The target is a NUDIX domain-containing protein from Micrococcaceae: MSIPTLLRESGEVHPPAECQPRAVVAVIVERHGRIALFRRSQSVGHDRGRWHCITGYLESGASPEEQAFVELREETGLTENDLTDFRPGTPLLLVDHRGDPWLVHTFTAVTPRRRLAINDEHDDFRWAAPSKVRRFSNRVAWLDQVLEAAKATPTLGTSS

The starting binder is a nanobody: EVQLVESGGGLVQAGGSLRLSCAASGSIANKLLLRWYRQAPGKQRELVASIYSGDYALYVDSVKGRFTISRDNAENTLYLQMNSLKPEDTAVYYCWDFSLSSSGERYWGQGTQVTVSS

Co-folded model of the target and the binder:
Amino acid sequence: MSIPTLLRESGEVHPPAECQPRAVVAVIVERHGRIALFRRSQSVGHDRGRWHCITGYLESGASPEEQAFVELREETGLTENDLTDFRPGTPLLLVDHRGDPWLVHTFTAVTPRRRLAINDEHDDFRWAAPSKVRRFSNRVAWLDQVLEAAKATPTLGTSS
Amino acid sequence: EVQLVESGGGLVQAGGSLRLSCAASGSIANKLLLRWYRQAPGKQRELVASIYSGDYALYVDSVKGRFTISRDNAENTLYLQMNSLKPEDTAVYYCWDFSLSSSGERYWGQGTQVTVSS
Repeated sequence: MSIPTLLRESGEVHPPAECQPRAVVAVIVERHGRIALFRRSQSVGHDRGRWHCITGYLESGASPEEQAFVELREETGLTENDLTDFRPGTPLLLVDHRGDPWLVHTFTAVTPRRRLAINDEHDDFRWAAPSKVRRFSNRVAWLDQVLEAAKATPTLGTSS
Repeated sequence: EVQLVESGGGLVQAGGSLRLSCAASGSIANKLLLRWYRQAPGKQRELVASIYSGDYALYVDSVKGRFTISRDNAENTLYLQMNSLKPEDTAVYYCWDFSLSSSGERYWGQGTQVTVSS
């Protein structure tokens, strides 16, 4: 089951009492100040041909961080040893077209590697300056929210 | 083969402080995610704190403002500074390295006992 098209968070939208949010991870891959955008292939269930970041379902028993590394390995070929930085962003609560809630755990992963080994979920990738992401008019609707959430780093613990 | 060994636990009165250490046999400079967990008698092991590359740290609410996770890459050591200790902080504390768990199996050492008396 692929992740459906997600819509902007509304502060007024609450999940139904009998429905728990499904959880996903979303990972922004960076290199030298540029982000990787991945074109979703024709074999995926939603947002075919649209540009997005790395995403996947949070599997039972995995932490969001563990799932993020799994998705990175599967969708880009990057392992933990290929990263120079990895940090969490702010989670997002988004809804799909049915109004069902989705919890999106966001991350940024930094790599010096320019070449990525994409799998069959994507058919292309590009390194883009963040200021040029808006030029990808055919991008997944919630990509911009992930980009903003991933920049919002949690509090450092050493000074509080 | 990287090994993680916890130390620094002990008996302390409520309101006191302890500093836990987790010595690594290899470099931690490029580790992307390190954590402290704890397990009180009769309870499930729970996350206490995480530290990411770039020294971003997250804490569970019950310890926020009292505990500080840090690392010293030159010493290959992960730390947990625990201040304003409470009896409910009594537990065995474990350090954890994500890359050890990426082989599909988590490794837990013996941990270090922290006992906070009232």

The site spans the target's helical residues Glu65, Glu66, Phe69, Val70, Arg73 and Glu80, its Thr84–Pro88 strand and nearby loops. Numbering runs sequentially along each chain, without an antibody scheme. All structures and outcomes here are computed predictions, unverified by experiment.

The first design carries Tyr59Phe+Leu100Ile, in CDR2 and CDR3. The starting binder has no reliable placement, so its contacts are unknown. With these mutations, the binder is predicted to bind better, and it becomes the running best. Ile100 packs against target Phe69, Thr79 and Glu80, with backbone hydrogen bonds to Arg73 and Glu80, while Phe59 grazes target Leu156 and Gly157. This design isolates neither mutation.

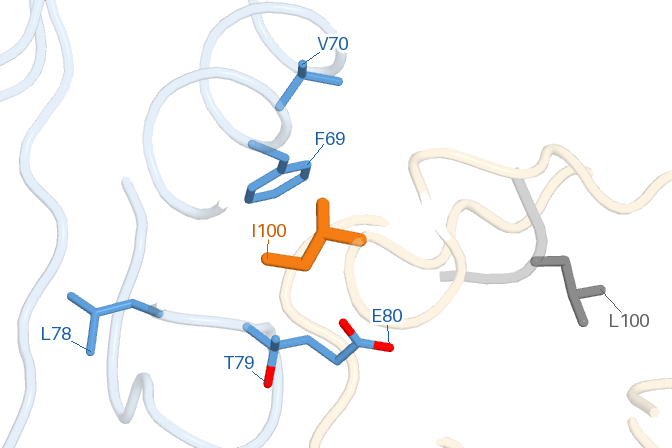
Leu100Ile, with the old binder overlaid on the new pose, shows the old side chain in gray, the new in orange, and target Phe69, Thr79 and Glu80 in blue. Dashes in these pictures mark polar contacts in a single prediction; the description keeps to bonds found in a majority of the models.

Phe98Tyr adds a hydroxyl to a CDR3 ring resting on target Glu66 and Phe69. Given this mutation, the binder is expected to bind worse, so Phe98 stays. No dependable pose emerges, perhaps because the hydroxyl is costly to bury.

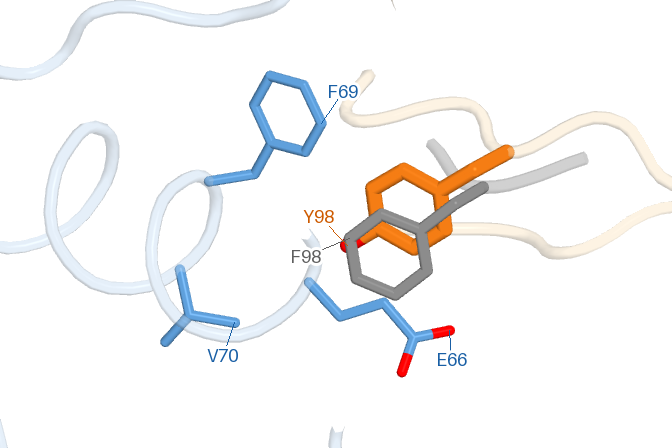
Phe98Tyr is shown with target Glu66, Phe69 and Val70.

Tyr56Asn+Phe59Tyr alters CDR2, where Tyr56 lies against target Pro88, Thr153 and Pro154 and hydrogen-bonds to the Pro154 backbone, and Phe59 brushes target Leu156 and Gly157. The pair reduces predicted binding and is dropped. The binder's placement becomes uncertain, possibly through lost ring packing, the restored hydroxyl, or both.

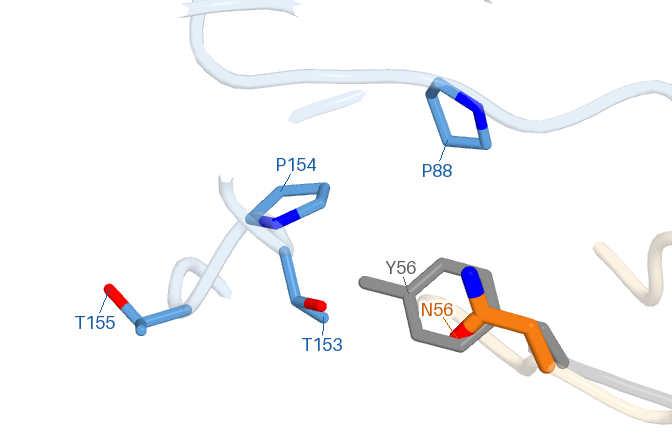
Tyr56Asn is shown with target Pro88, Thr153 and Pro154.

Ser103Asp replaces a CDR3 serine that hydrogen-bonds to target Arg73. Against the running best, it is predicted to be worse and is discarded. The model finds no convincing pose. Aspartate could in principle pair with arginine, so the contacts do not explain this.

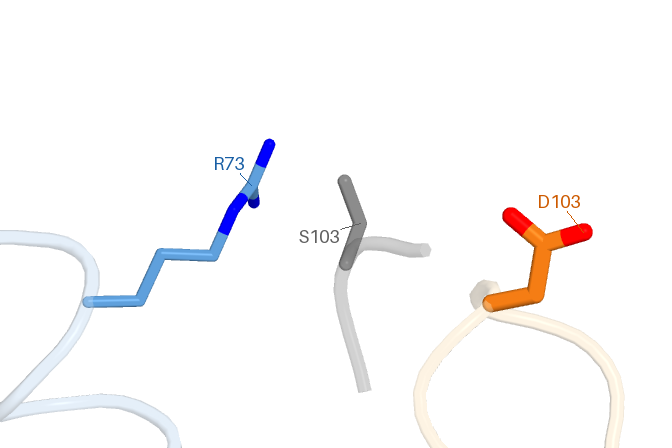
Ser103Asp is overlaid on the earlier pose beside target Arg73.

Ser53Asn+Leu58Glu changes CDR2, where Ser53 hydrogen-bonds to target Asp85 and the Phe86 backbone, and Leu58 skims target Pro88, Thr155 and Thr158. If both mutations are made, the binder is expected to bind better, and they are kept. Asn53 retains those bonds, packs against target Asp85 and also bonds to the Thr84 backbone. This fuller hold on the strand may outweigh placing Glu58 near the like-charged target Glu65, though the effects are not separated.

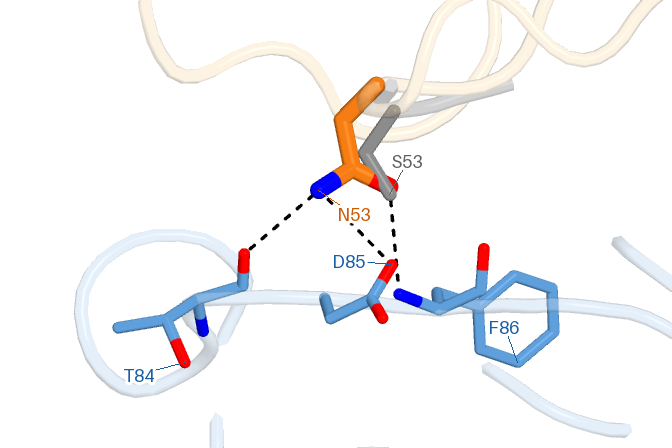
Ser53Asn is shown with target Thr84, Asp85 and Phe86.

Glu105Gln neutralizes a CDR3 residue with no persistent target contact. With it, the binder is predicted to bind better, so the mutation carries forward. Gln105 also lacks a steady partner, but binder Asn30 gains a hydrogen bond to target Asn81. Less negative charge may suit this acidic site.

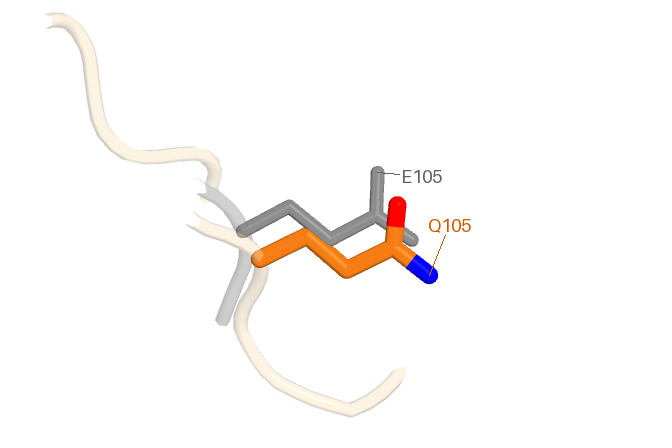
Glu105Gln is shown with no target residue near enough to draw.

Arg35Thr removes a CDR1 arginine that hydrogen-bonds to target Ser63 and forms a salt bridge with Glu65. It sharply reduces predicted binding and is rejected. The binder no longer docks reliably, probably because the short, neutral threonine cannot replace these interactions.

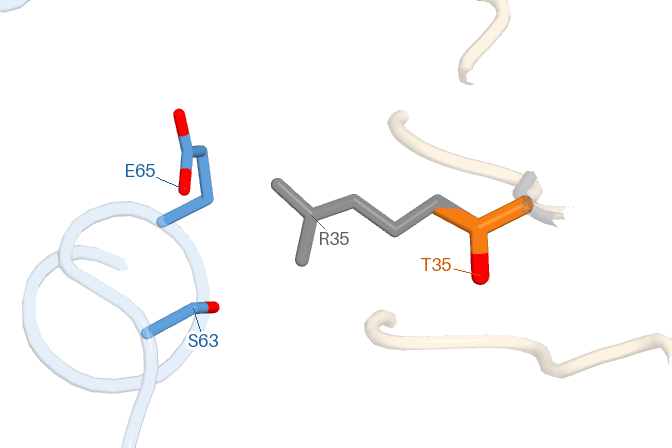
Arg35Thr is overlaid on the earlier pose beside target Ser63 and Glu65.

Tyr52Trp enlarges a CDR2 residue that hydrogen-bonds to target Glu65 and sits against Phe86 and Pro88. Relative to the running best, modelled binding is far worse, so Tyr52 remains. Trp52 packs against target Glu65 and Phe86–Pro88 without the hydrogen bond, binder Tyr56 loses its packing on target Pro88, and binder Glu58 no longer approaches target Glu65. The bulkier ring probably displaces its neighbors.

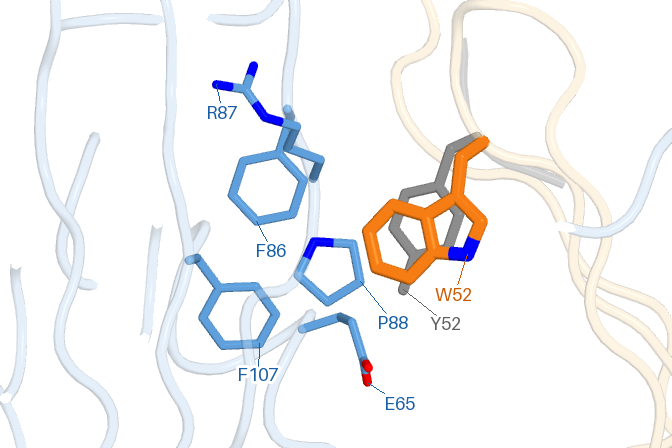
Tyr52Trp is shown with target Glu65, Phe86, Arg87 and Pro88.

In Phe98Ser+Ser103Pro, the original phenylalanine covers target Glu66, Phe69 and Val70, while the serine now only grazes target Arg73. If both are replaced, the binder is predicted to bind far worse, and neither mutation is kept. No clear pose remains, which could reflect lost aromatic packing or a loop constrained by proline.

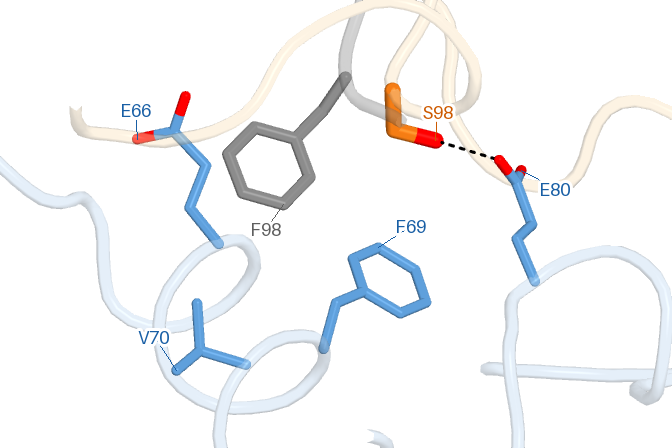
Phe98Ser is shown with target Glu66, Phe69 and Val70.

Leu33Asn+Arg106His replaces a CDR1 leucine packed against target Glu65 and Phe69, and a CDR3 arginine that bonds to the target's Gly61 backbone and forms a salt bridge with Glu66. The pair greatly weakens predicted binding and is dropped. The complex is poorly defined, plausibly through loss of nonpolar contact, charge pairing, or both.

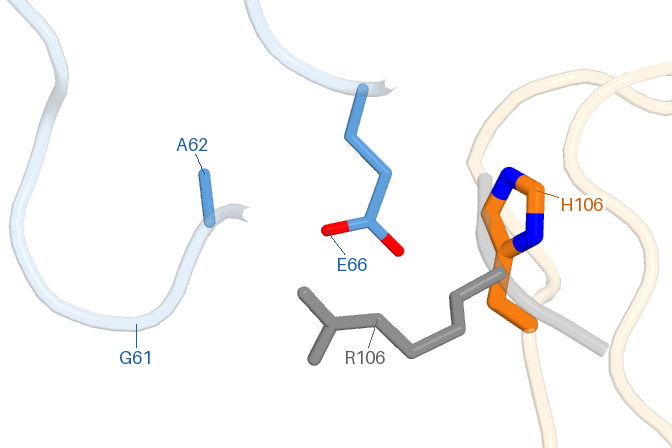
Arg106His is overlaid on the earlier pose beside target Gly61, Ala62 and Glu66.

In Gly54Ser+Ser103Gly, the CDR2 glycine has no lasting target contact and the CDR3 serine brushes target Arg73. Compared with the running best, the design is predicted to bind better and takes its place. Ser54 still has no steady partner, and Gly103 only grazes target Arg73. The contacts leave the gain unexplained, though altered loop flexibility may contribute.

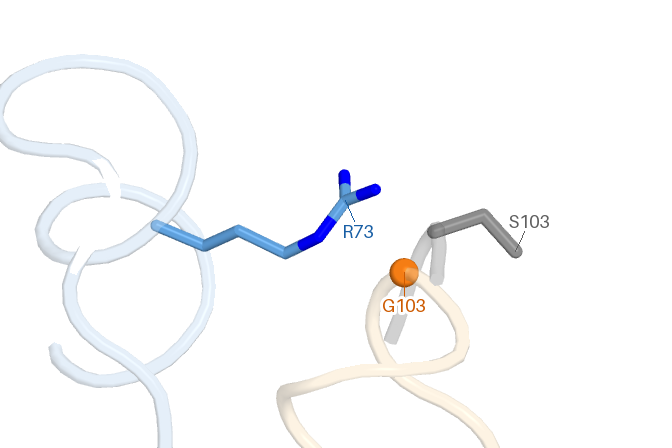
Ser103Gly is shown with target Arg73.

Ile100Leu reverts a residue that packs against target Phe69, Arg73, Thr79 and Glu80, with backbone bonds to Arg73 and Glu80. If it is made, the binder is expected to bind far worse, so Ile100 stays. Leu100 trades packing on target Glu80 for Val70 and loses the Arg73 bond, while binder Ser101 stops packing on target Thr79. Isoleucine, which branches nearer the backbone, probably seats this loop better.

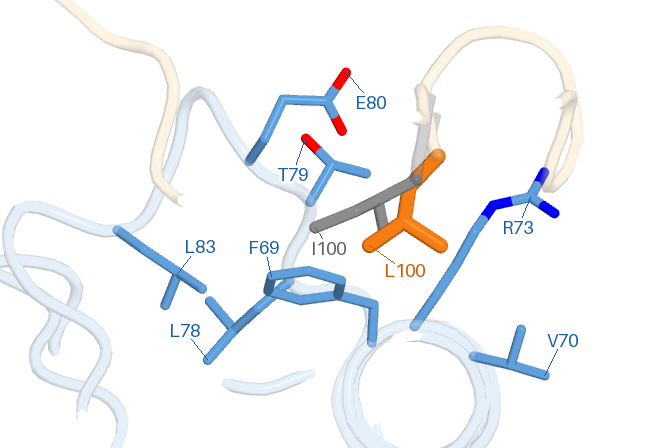
Ile100Leu is shown with target Phe69, Val70, Arg73, Thr79 and Glu80.

Phe59Tyr+Ile100Leu combines that reversion with another at Phe59, which lightly touches target Gly157 and Ser159. Given both, the binder is predicted to bind far worse, and the running best stands. Tyr59 grazes target Gly157, and Leu100 here keeps isoleucine's contacts, but binder Ser101 loses a hydrogen bond to target Glu80. These small shifts scarcely explain so large a drop.

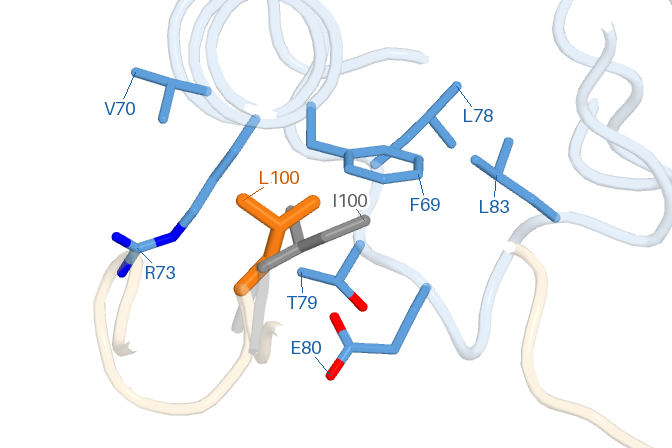
Ile100Leu is shown among target Phe69, Arg73, Thr79 and Glu80.

Leu33Lys+Ala57Leu replaces the leucine lying on target Glu65 and Phe69, and a CDR2 alanine just touching target Gly157. The pair strongly reduces modelled binding and is rejected. No trustworthy placement results. Burying lysine beside target Phe69 may cost more than pairing with Glu65 returns, or the larger Leu57 may crowd the interface.

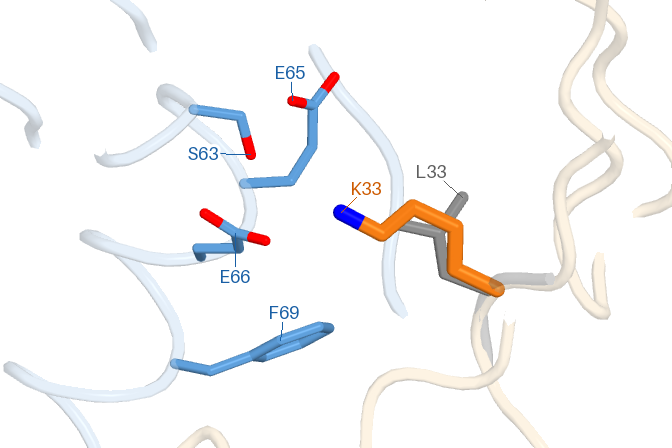
Leu33Lys is shown with target Ser63, Glu65, Glu66 and Phe69.

Leu32Ser+Ile100Met changes a CDR1 leucine nestled against target Phe69, Leu83, Asp85 and Phe86, and the isoleucine on target Phe69, Arg73, Thr79 and Glu80. Against the running best, predicted binding is worse, and the pair is discarded. Ser32 retains only target Phe69 and Phe86, and Met100 loses the backbone bond to target Arg73. Binder Lys31 gains a salt bridge to target Glu80, but binder Asn53 loses its bond to target Asp85, and binder Ser101 loses contacts with target Thr79 and Glu80. Either mutation may loosen the fit.

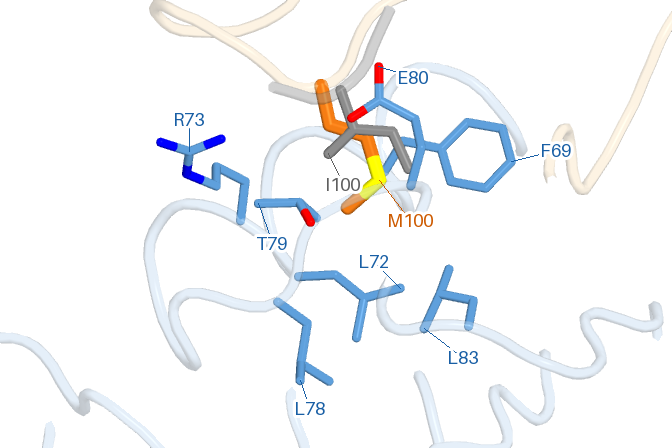
Ile100Met is shown with target Phe69, Arg73, Thr79 and Glu80.

Ile100Gln+Gly103Asn puts amides in place of that same isoleucine and the glycine skimming target Arg73. With these mutations, the binder is predicted to bind worse, and neither is adopted. Gln100 hydrogen-bonds to the target backbone at Phe69, Leu78 and Glu80, and Asn103 brushes target Val70 and Glu74. Binder Lys31 and Leu32 engage target Glu80, but binder Ser101 loses its hold on target Thr79 and Glu80. The new bonds may not repay that loss and the burial of a polar group.

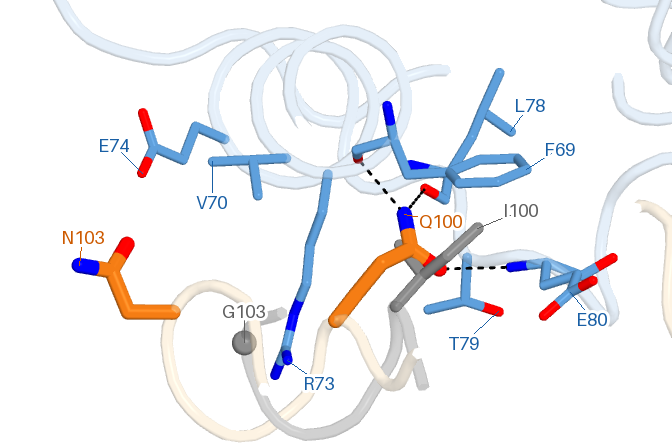
Ile100Gln+Gly103Asn is shown with target Phe69, Arg73, Glu74, Leu78 and Glu80.

Tyr52Val shrinks the residue that bonds to target Glu65 and rests on Phe86 and Pro88. Given this mutation, the binder is expected to bind far worse, so Tyr52 is kept. No reliable pose is found. Together with the tryptophan result, this suggests that the position needs tyrosine's particular size and hydroxyl.

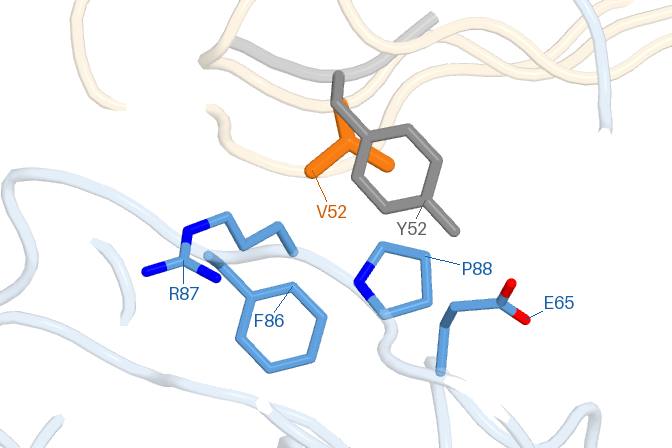
Tyr52Val is shown with target Glu65, Phe86, Arg87 and Pro88.

The overall best design carries Ser53Asn+Gly54Ser+Leu58Glu+Tyr59Phe+Leu100Ile+Ser103Gly+Glu105Gln. It has a confidently modelled interface and is predicted to bind far better than the starting binder.

Its sequence is: EVQLVESGGGLVQAGGSLRLSCAASGSIANKLLLRWYRQAPGKQRELVASIYNSDYAEFVDSVKGRFTISRDNAENTLYLQMNSLKPEDTAVYYCWDFSISSGGQRYWGQGTQVTVSS

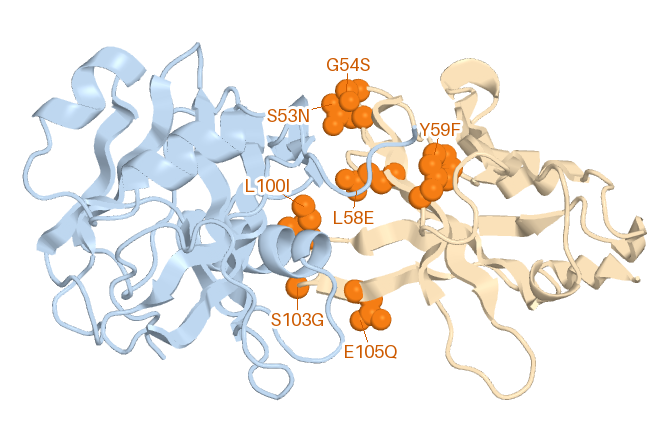
The final complex shows the target in pale blue and the binder in pale orange, with mutated side chains as orange spheres.

The predictions favor a binder that surrounds target Phe69 with nonpolar side chains: Leu32, Leu33, Phe98 and Ile100, where even leucine is a poor substitute. Around this core, binder Arg35 and Tyr52 engage target Glu65, binder Trp96 and Arg106 engage target Glu66, and binder Ser101 bonds to target Glu80. Along the target strand, the favored binder supplies hydrogen bonds from Asn53 and aromatic packing from Tyr52 and Tyr56. The predictions disfavor acids at binder positions 103 and 105, a hydroxyl on the ring at 98, a larger or smaller residue at 52, and loss of Arg35. Polar replacements at 32, 33 and 100 and loss of Tyr56 or Arg106 also appear unfavorable, although that evidence comes only from paired mutations.